# Substitutions in a minibinder against Protein HRI1

The target was Protein HRI1 from Sordariomycetes.

Target sequence: MPSQAVQRISIRWLPDAAYEDTDTVALNVGGYFIDLRVVKKSGAIQWSRAGERIALKEDPPTFRWTHIIDSLDLTIPDDAHFEKLPNGDDLEIGTYPLGGIPTDYEEVWRDITQKKSAEELSWILQSSDGSGFIGKVGSIFLAIQKTQGGFAARREDRGATGGTWKLTFEDGETAGLPTATQGSEAIETQGSSWTEGQTVEIGGAEYVFRGVSKA

Starting binder sequence: MPLTEEEKQLRAALQYAAAGVPLTEDEVRAAAEGLKNSGLTIEEFAAEFEAFIAANVEEGSEDDTIEENRQRRERLRAVTRRFLRLMRRRRQ

In silico complex, binder last:
């Protein structure tokens, strides 16, 4: 499965019309994901989590998302299936308890993966204490952490052909979270060959590979 | 004390309704007291919260800086606490 950075284009709570009130990006690498949903009008995190994205069924493609860390402390996995739209976007179809009431929904996702080269490494790592996740796919970097002090998140973006990482979102106590540059310098050196479960030190803290891929 | 499932549902509804405002466990318990006092459903309570936020917090812009958004989040938290105080005193 290719690694992806995906952006949500719209959400629809059936039977209402579709809309998009967030800047929502997710990274998929291996069997893991990081999701960060930021409300455009307020700049607040609507919902952010990291965990496993488990393939349940190939036709239709059906997945389960878990909650290893979650900004709302949600724990019950959710399932949804996908259909390919004519323009190449993916339609996610599921049910979610909106305000405690099971409500059918549709989300449209666009693959925004922009790698400098086919060989550029994508990765998701978890801190050894389990509290944080960091990841990069192409031009998108996400770092999130949940501690007793709260939830922290940082997003960095860069241009399609590379260049300097720019801070595009930050909330909470992020000083202990690695930057995109720190992660890349530790991971993407000299023909490195990483596998799930290996460790690496980044910014003075130990991280465990959860997903890593050139694809 | 862990939150009950109903308290978790209330927290999620409020955080979705008002721009993802993170609520502490004490704030969730205050919200649950307000919900009981008001006699509202979770959906009605969340709708009142959303309306209160909309009336008391300026909407942001996609052009706002990181610092402007941080300051808005601080104001949002203050307004949230005010809403929770008002709902705790509300009679059915």
């Amino acid at each position: 499965m290719p690694s992806q950075a995906v952006q949500r284009i719209s959400i629809r709570w059936l039977p209402d019309a579709a809309y998009e009130d967030t800047d929502t990006v997710a990274l998929n690498v291996g069997g893991y994901f990081i999701d960060l949903r930021v409300v455009k009008k307020s700049g607040a995190i609507q919902w952010s989590r990291a965990g496993e994205r488990i393939a349940l069924k190939e036709d239709p493609p059906t997945f389960r998302w878990t909650h290893i860390i979650d900004s709302l402390d949600l724990t019950i996995p959710d399932d949804a299936h996908f259909e390919k739209l004519p323009n190449g976007d993916d339609l996610e179809i599921g049910t979610y308890p909106l305000g405690g009431i099971p409500t059918d929904y549709e989300e449209v996702w666009r693959d925004i993966t922009q790698k400098k080269s086919a060989e550029e490494l994508s990765w998701i790592l978890q801190s050894s204490d389990g509290s944080g996740f960091i990841g990069k796919v192409g031009s998108i970097f996400l770092a999130i952490q949940k501690t007793q002090g709260g939830f922290a998140a940082r997003r960095e973006d860069r241009g399609a052909t590379g260049g300097t990482w720019k801070l595009t979102f930050e909330d909470g106590e992020t000083a202990g979270l690695p930057t995109a540059t720190q992660g890349s310098e530790a991971i993407e050196t000299q023909g490195s060959s990483w596998t799930e479960g290996q460790t690496v030190e980044i910014g003075g803290a130990e991280y465990v590979f959860r997903g890593v891929s050139k694809a | 004390m862990p939150l009950t499932e109903e308290e978790k549902q209330l927290r999620a509804a409020l955080q979705y309704a008002a721009a993802g405002v993170p609520l502490t466990e004490d704030e969730v318990r205050a919200a649950a007291e307000g919900l009981k006092n008001s006699g509202l459903t979770i959906e009605e309570f969340a709708a009142e919260f959303e309306a209160f936020i909309a009336a008391n917090v300026e909407e942001g812009s996609e052009d706002d800086t990181i610092e402007e958004n941080r300051q808005r989040r601080e104001r949002l938290r203050a307004v949230t606490r005010r809403f929770l105080r008002l709902m705790r005193r509300r009679r059915q």

Binding was never measured, and every structure and outcome described here was predicted by computation.

## G60E

The first candidate placed glutamate at G60, a binder loop residue whose backbone hydrogen-bonded to that of target K41. It was expected to be a weaker binder than the starting design. No reliable binding arrangement emerged. Glycine permits backbone angles that other residues resist, and the loop may have needed that freedom.

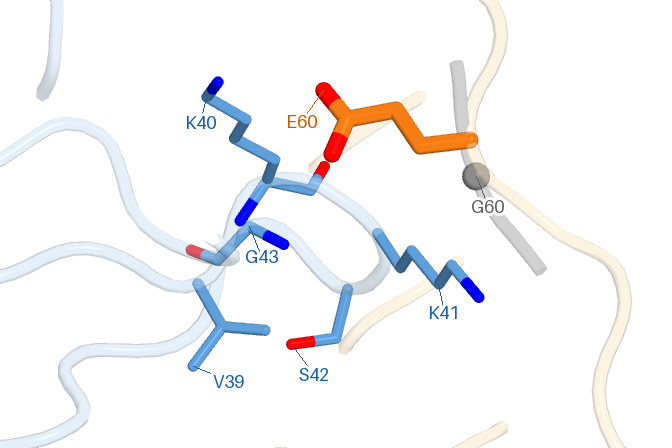
G60E near target K40, K41 and S42, with the old side chain gray, the new one orange and target residues blue. In every panel, a dashed line is a polar contact in that particular model; some don't hold up in repeat predictions, and the text doesn't count them.

## Q9R

In the binder's first helix, arginine replaced Q9, which only grazed target G100. Weaker binding was predicted, and the starting design stood. The binder could not be placed with confidence, so no contacts explained the result.

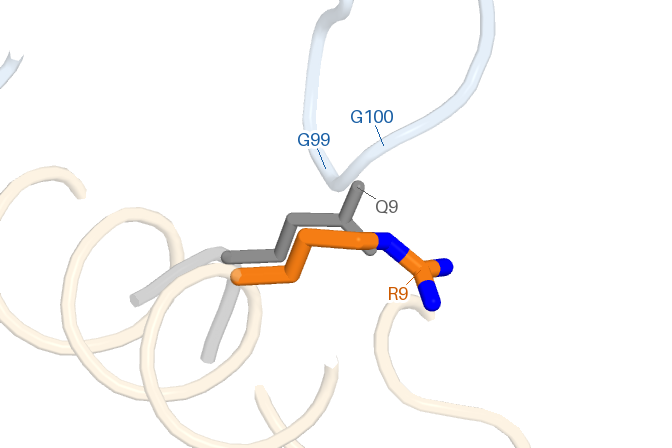
Q9R beside target G99 and G100.

## R73W

Binder R73, in helix 4, lay against target G43, A44 and D171, hydrogen-bonded to the backbones of G43 and E170, and formed a salt bridge with D171. With tryptophan there, the candidate was expected to be a weaker binder. Its position on the target became uncertain, perhaps because a broad, rigid ring fitted poorly where a flexible chain had been.

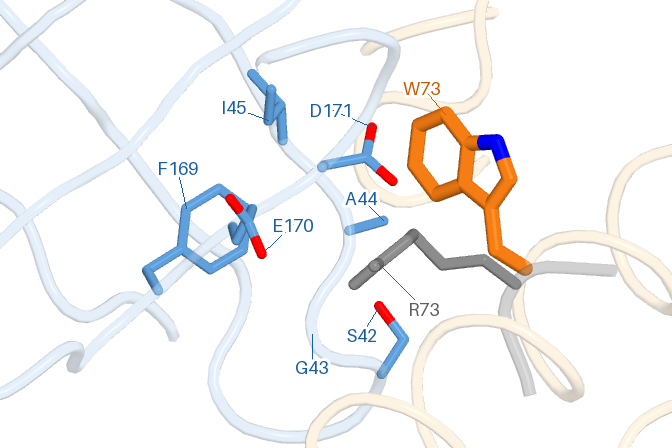
R73W with target G43, A44, E170 and D171.

## Y16F

This substitution removed the hydroxyl from binder Y16, a helix 1 residue resting on target Q46. The candidate was expected to be a much stronger binder and became the best design so far.

F16 kept the contact with target Q46 and also reached W47, L72 and Y96, although binder E62 lost its salt bridge to target K40. Burying a hydroxyl without a good hydrogen-bond partner is costly, so the plain ring probably settled more readily among these largely nonpolar side chains.

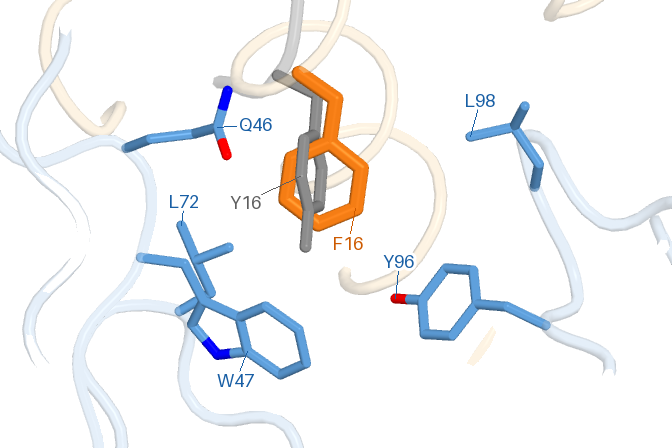
Y16F among target Q46, W47, L72 and Y96.

## A12F

One helical turn away, binder A12 lightly brushed target L72, L74 and Y96. Enlarging it to phenylalanine gave a weaker predicted binder than the Y16F design, so alanine stayed.

The new ring engaged those same target residues and W47, and binder R77 gained a salt bridge to target D171. However, binder F16 lost target L72 and Y96 while picking up W13. The two rings may have competed for one surface.

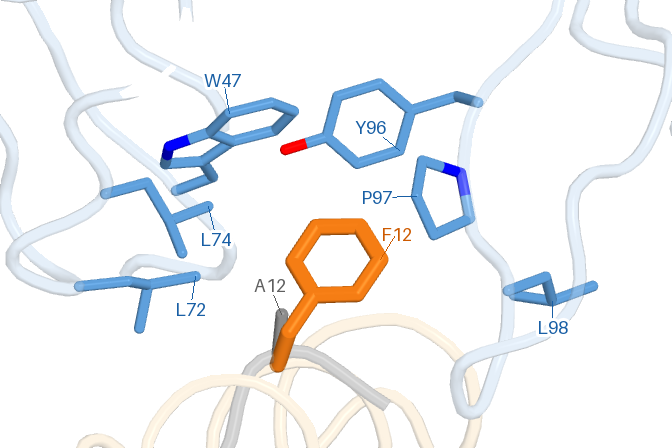
A12F with target W47, L72, L74 and Y96.

## A13E

Binder A13, in helix 1, made only glancing contact with target G99. With glutamate in its place, the candidate was expected to be a much weaker binder, and the model found no dependable way to seat it. A larger, charged side chain probably had little room so near the target loop.

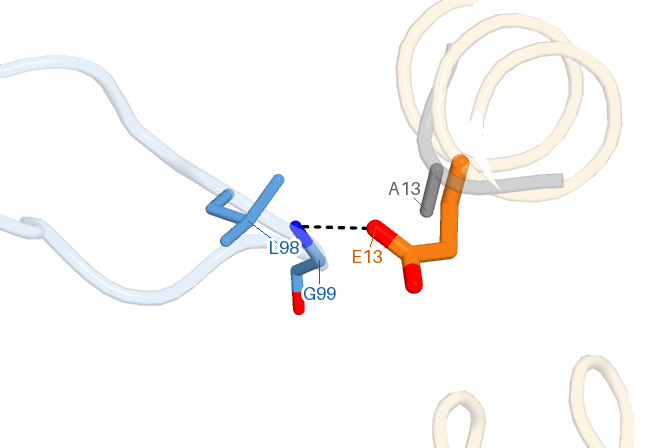
A13E next to target L98 and G99.

## N69G

Glycine replaced binder N69, which leaned on target G43 from helix 4. Predicted binding was essentially unchanged, and the substitution was not kept. G69 had no lasting contact with the target, and binder R73 lost its hydrogen bond to the target E170 backbone, suggesting that neither interaction contributed much.

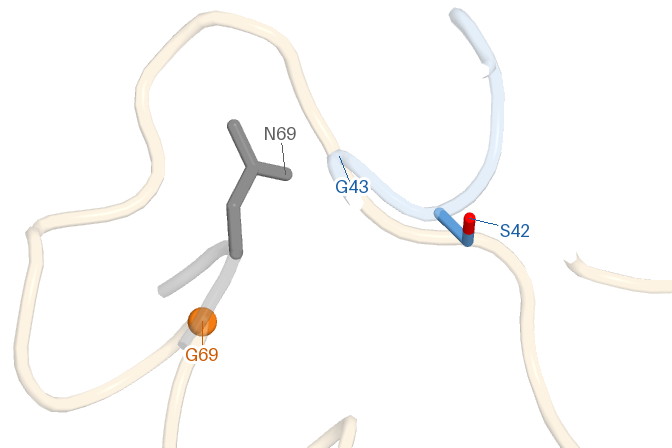
N69G near target S42 and G43.

## E25P

In helix 2, proline replaced binder E25, whose negative charge sat near that of target D73. A stronger binder was expected, and Y16F+E25P became the best design so far.

P25 made no persistent contact with the target. The gain may have come from relieving charge repulsion, or from proline stiffening the backbone near the start of the helix. No other substitution here separated these possibilities.

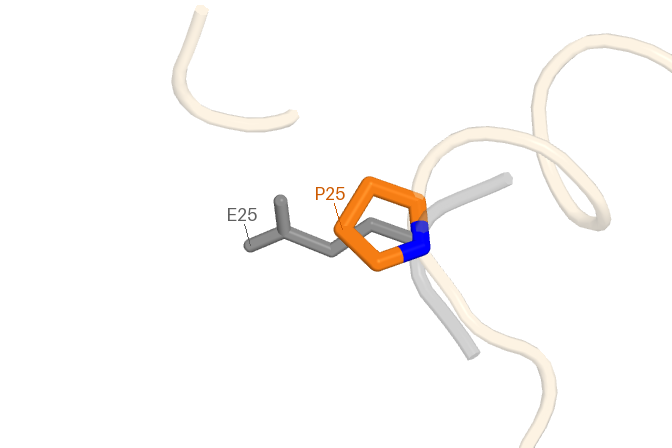
E25P, with no target residue close enough to be drawn.

## A17L

Binder A17, in helix 1, had no regular partner on the target. The candidate with leucine there was expected to be a stronger binder, making Y16F+A17L+E25P the best design so far.

L17 reached target L98. Binder A12, A13 and F16 also gained contacts with target L74, L98 and W13, respectively, while binder Q15 gave up packing against target Q46 and a hydrogen bond to the I45 backbone. Leucine probably extended the nonpolar patch around binder F16.

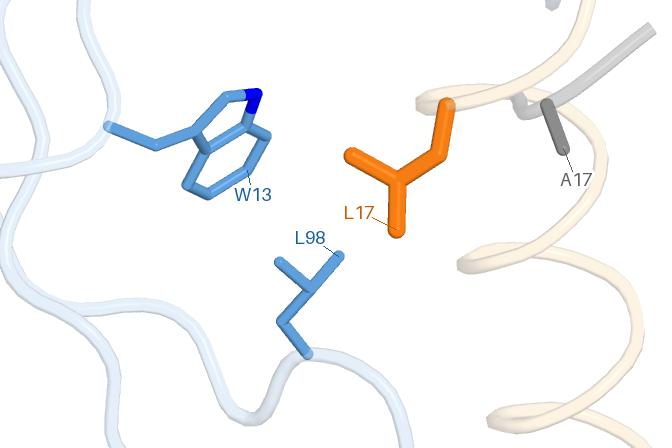
A17L with target W13 and L98.

## Q9M

By this stage, binder Q9 hydrogen-bonded to target Y96 and lay against Y96 and G99. Methionine left the expected binding about the same and was not adopted. It ran along target P97, G99 and G100, and binder Q15 regained its hydrogen bond to the target I45 backbone. These gains may have offset the lost glutamine contacts.

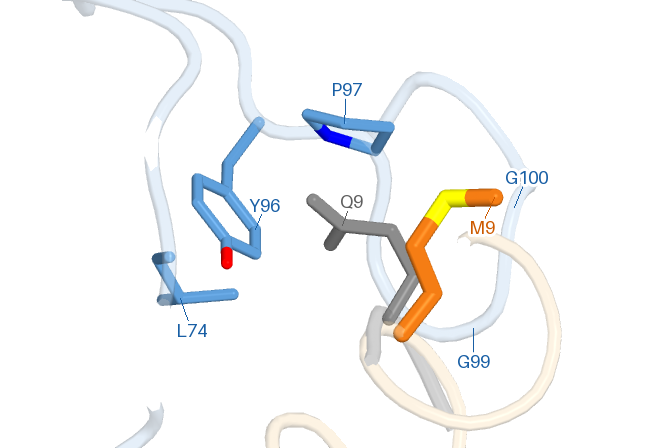
Q9M alongside target Y96, P97, G99 and G100.

## A13M

Binder A13, now nestled against target L98, was changed to methionine. The prediction was for a much weaker binder than the best design so far. M13 touched target L98 and G99, which did not itself explain the loss. Since charged glutamate and nonpolar methionine both fared badly, size was the likelier common cause.

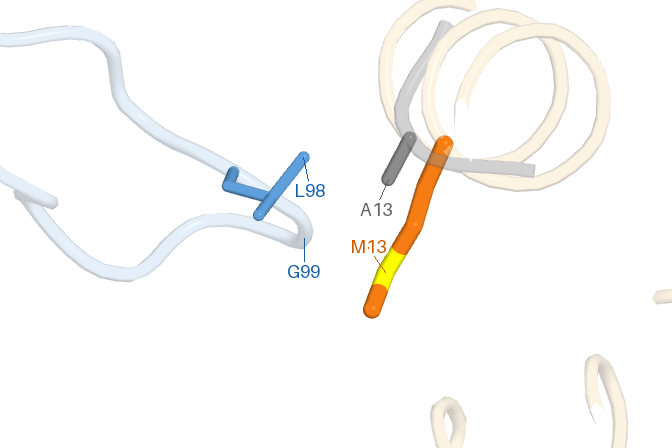
A13M beside target L98 and G99.

## R73I

Isoleucine replaced binder R73, which still had its packing, its hydrogen bonds to the target G43 and E170 backbones, and its salt bridge to D171. This candidate was expected to bind about as well as the best design so far, which retained arginine.

I73 rested on target G43 and A44, while binder Q15 and R72 gained hydrogen bonds to the backbones of target I45 and S42, respectively. Arginine's polar interactions therefore appeared replaceable.

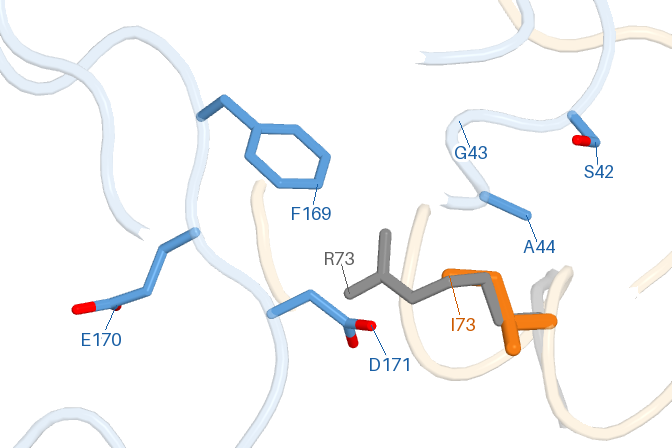
R73I near target S42, G43, A44 and D171.

## F16E

Binder F16 was surrounded by target W13, Q46, W47, L72, Y96 and L98. Exchanging it for glutamate was expected to give a much weaker binder. No trustworthy complex was obtained, consistent with the cost of removing a ring and bringing a charge into mostly nonpolar surroundings.

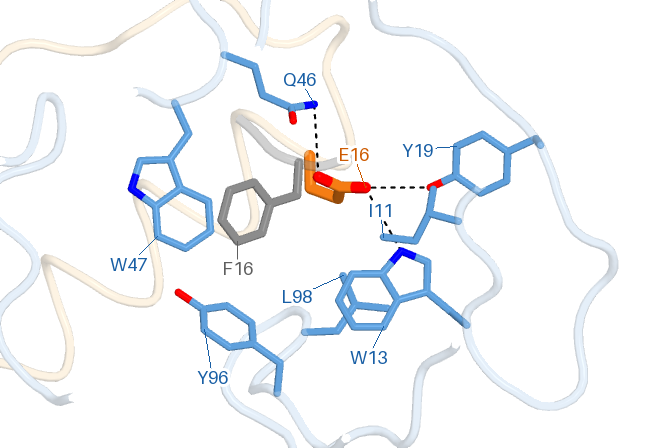
F16E among target W13, Q46, W47, Y96 and L98.

## R73Y

Tyrosine was tried in place of binder R73, which contacted target G43, A44, E170 and D171. Predicted binding was much weaker, and arginine remained.

Y73 merely skimmed target S42 and A44. Binder P22 gained contact with target A44, but binder Q15, I66 and R72 lost their packing against target L72, F169 and S42, respectively. Alongside the tryptophan and isoleucine results, this suggested that aromatic bulk was more harmful than losing the charge.

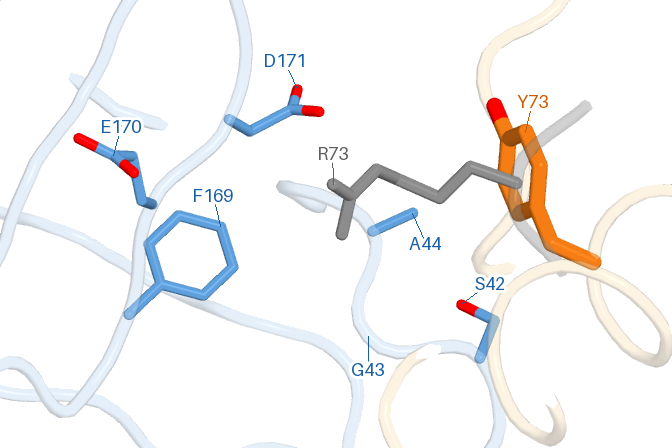
R73Y with target S42, A44, F169 and D171.

## F16Y

This candidate restored the hydroxyl to binder F16, amid target W13, Q46, W47, L72, Y96 and L98. It was expected to be a much weaker binder than the best design so far.

Y16 kept all those neighbours except L72, and binder Q9 lost its hydrogen bond to target Y96. So large an effect with such similar contacts supported the inference that the hydroxyl itself was poorly accommodated.

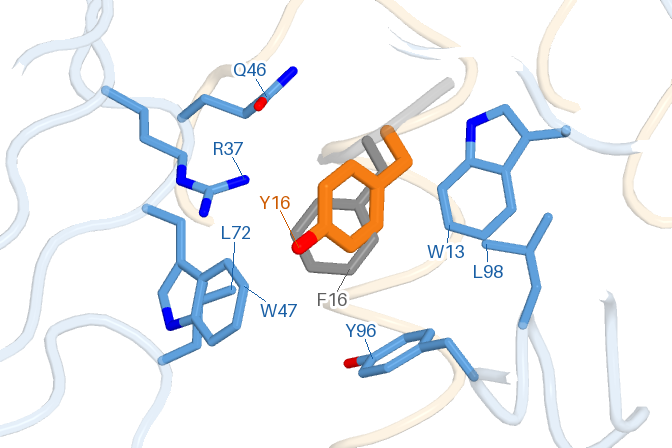
F16Y among target W13, W47, L72 and Y96.

## Y16F+A17L+E25P

The best design overall carried Y16F+A17L+E25P. It had a confidently modelled interface and was expected to be a much stronger binder than the starting design.

Final binder sequence: MPLTEEEKQLRAALQFLAAGVPLTPDEVRAAAEGLKNSGLTIEEFAAEFEAFIAANVEEGSEDDTIEENRQRRERLRAVTRRFLRLMRRRRQ

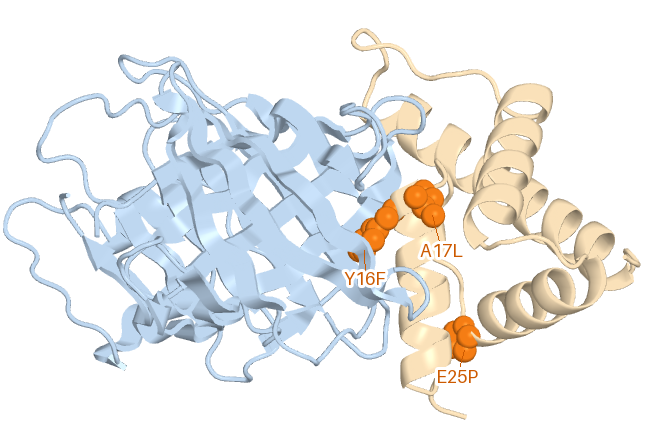
The whole final complex, with the target pale blue, the binder pale orange and the side chains changed by Y16F+A17L+E25P as orange spheres.

## What the target favored in a binder

The predictions favored a closely fitted nonpolar face on binder helix 1: phenylalanine at position 16 against target W13, W47, L72, Y96 and L98, and leucine at 17 against L98. Tyrosine and glutamate at 16 were strongly disfavored. Alanine was preferred at 12 and especially 13, where the larger residues tried lowered predicted binding even when they added contacts. Position 9 accepted glutamine or methionine, whereas arginine fared worse in the starting design.

Around this core, the predictions favored proline over glutamate at binder position 25, near acidic target D73, which formed a salt bridge with binder R11. They also favored glycine over glutamate at 60, where the binder backbone paired with that of target K41. On helix 4, position 73 could meet target G43 and A44 with either arginine or isoleucine, but large aromatic side chains were best avoided there.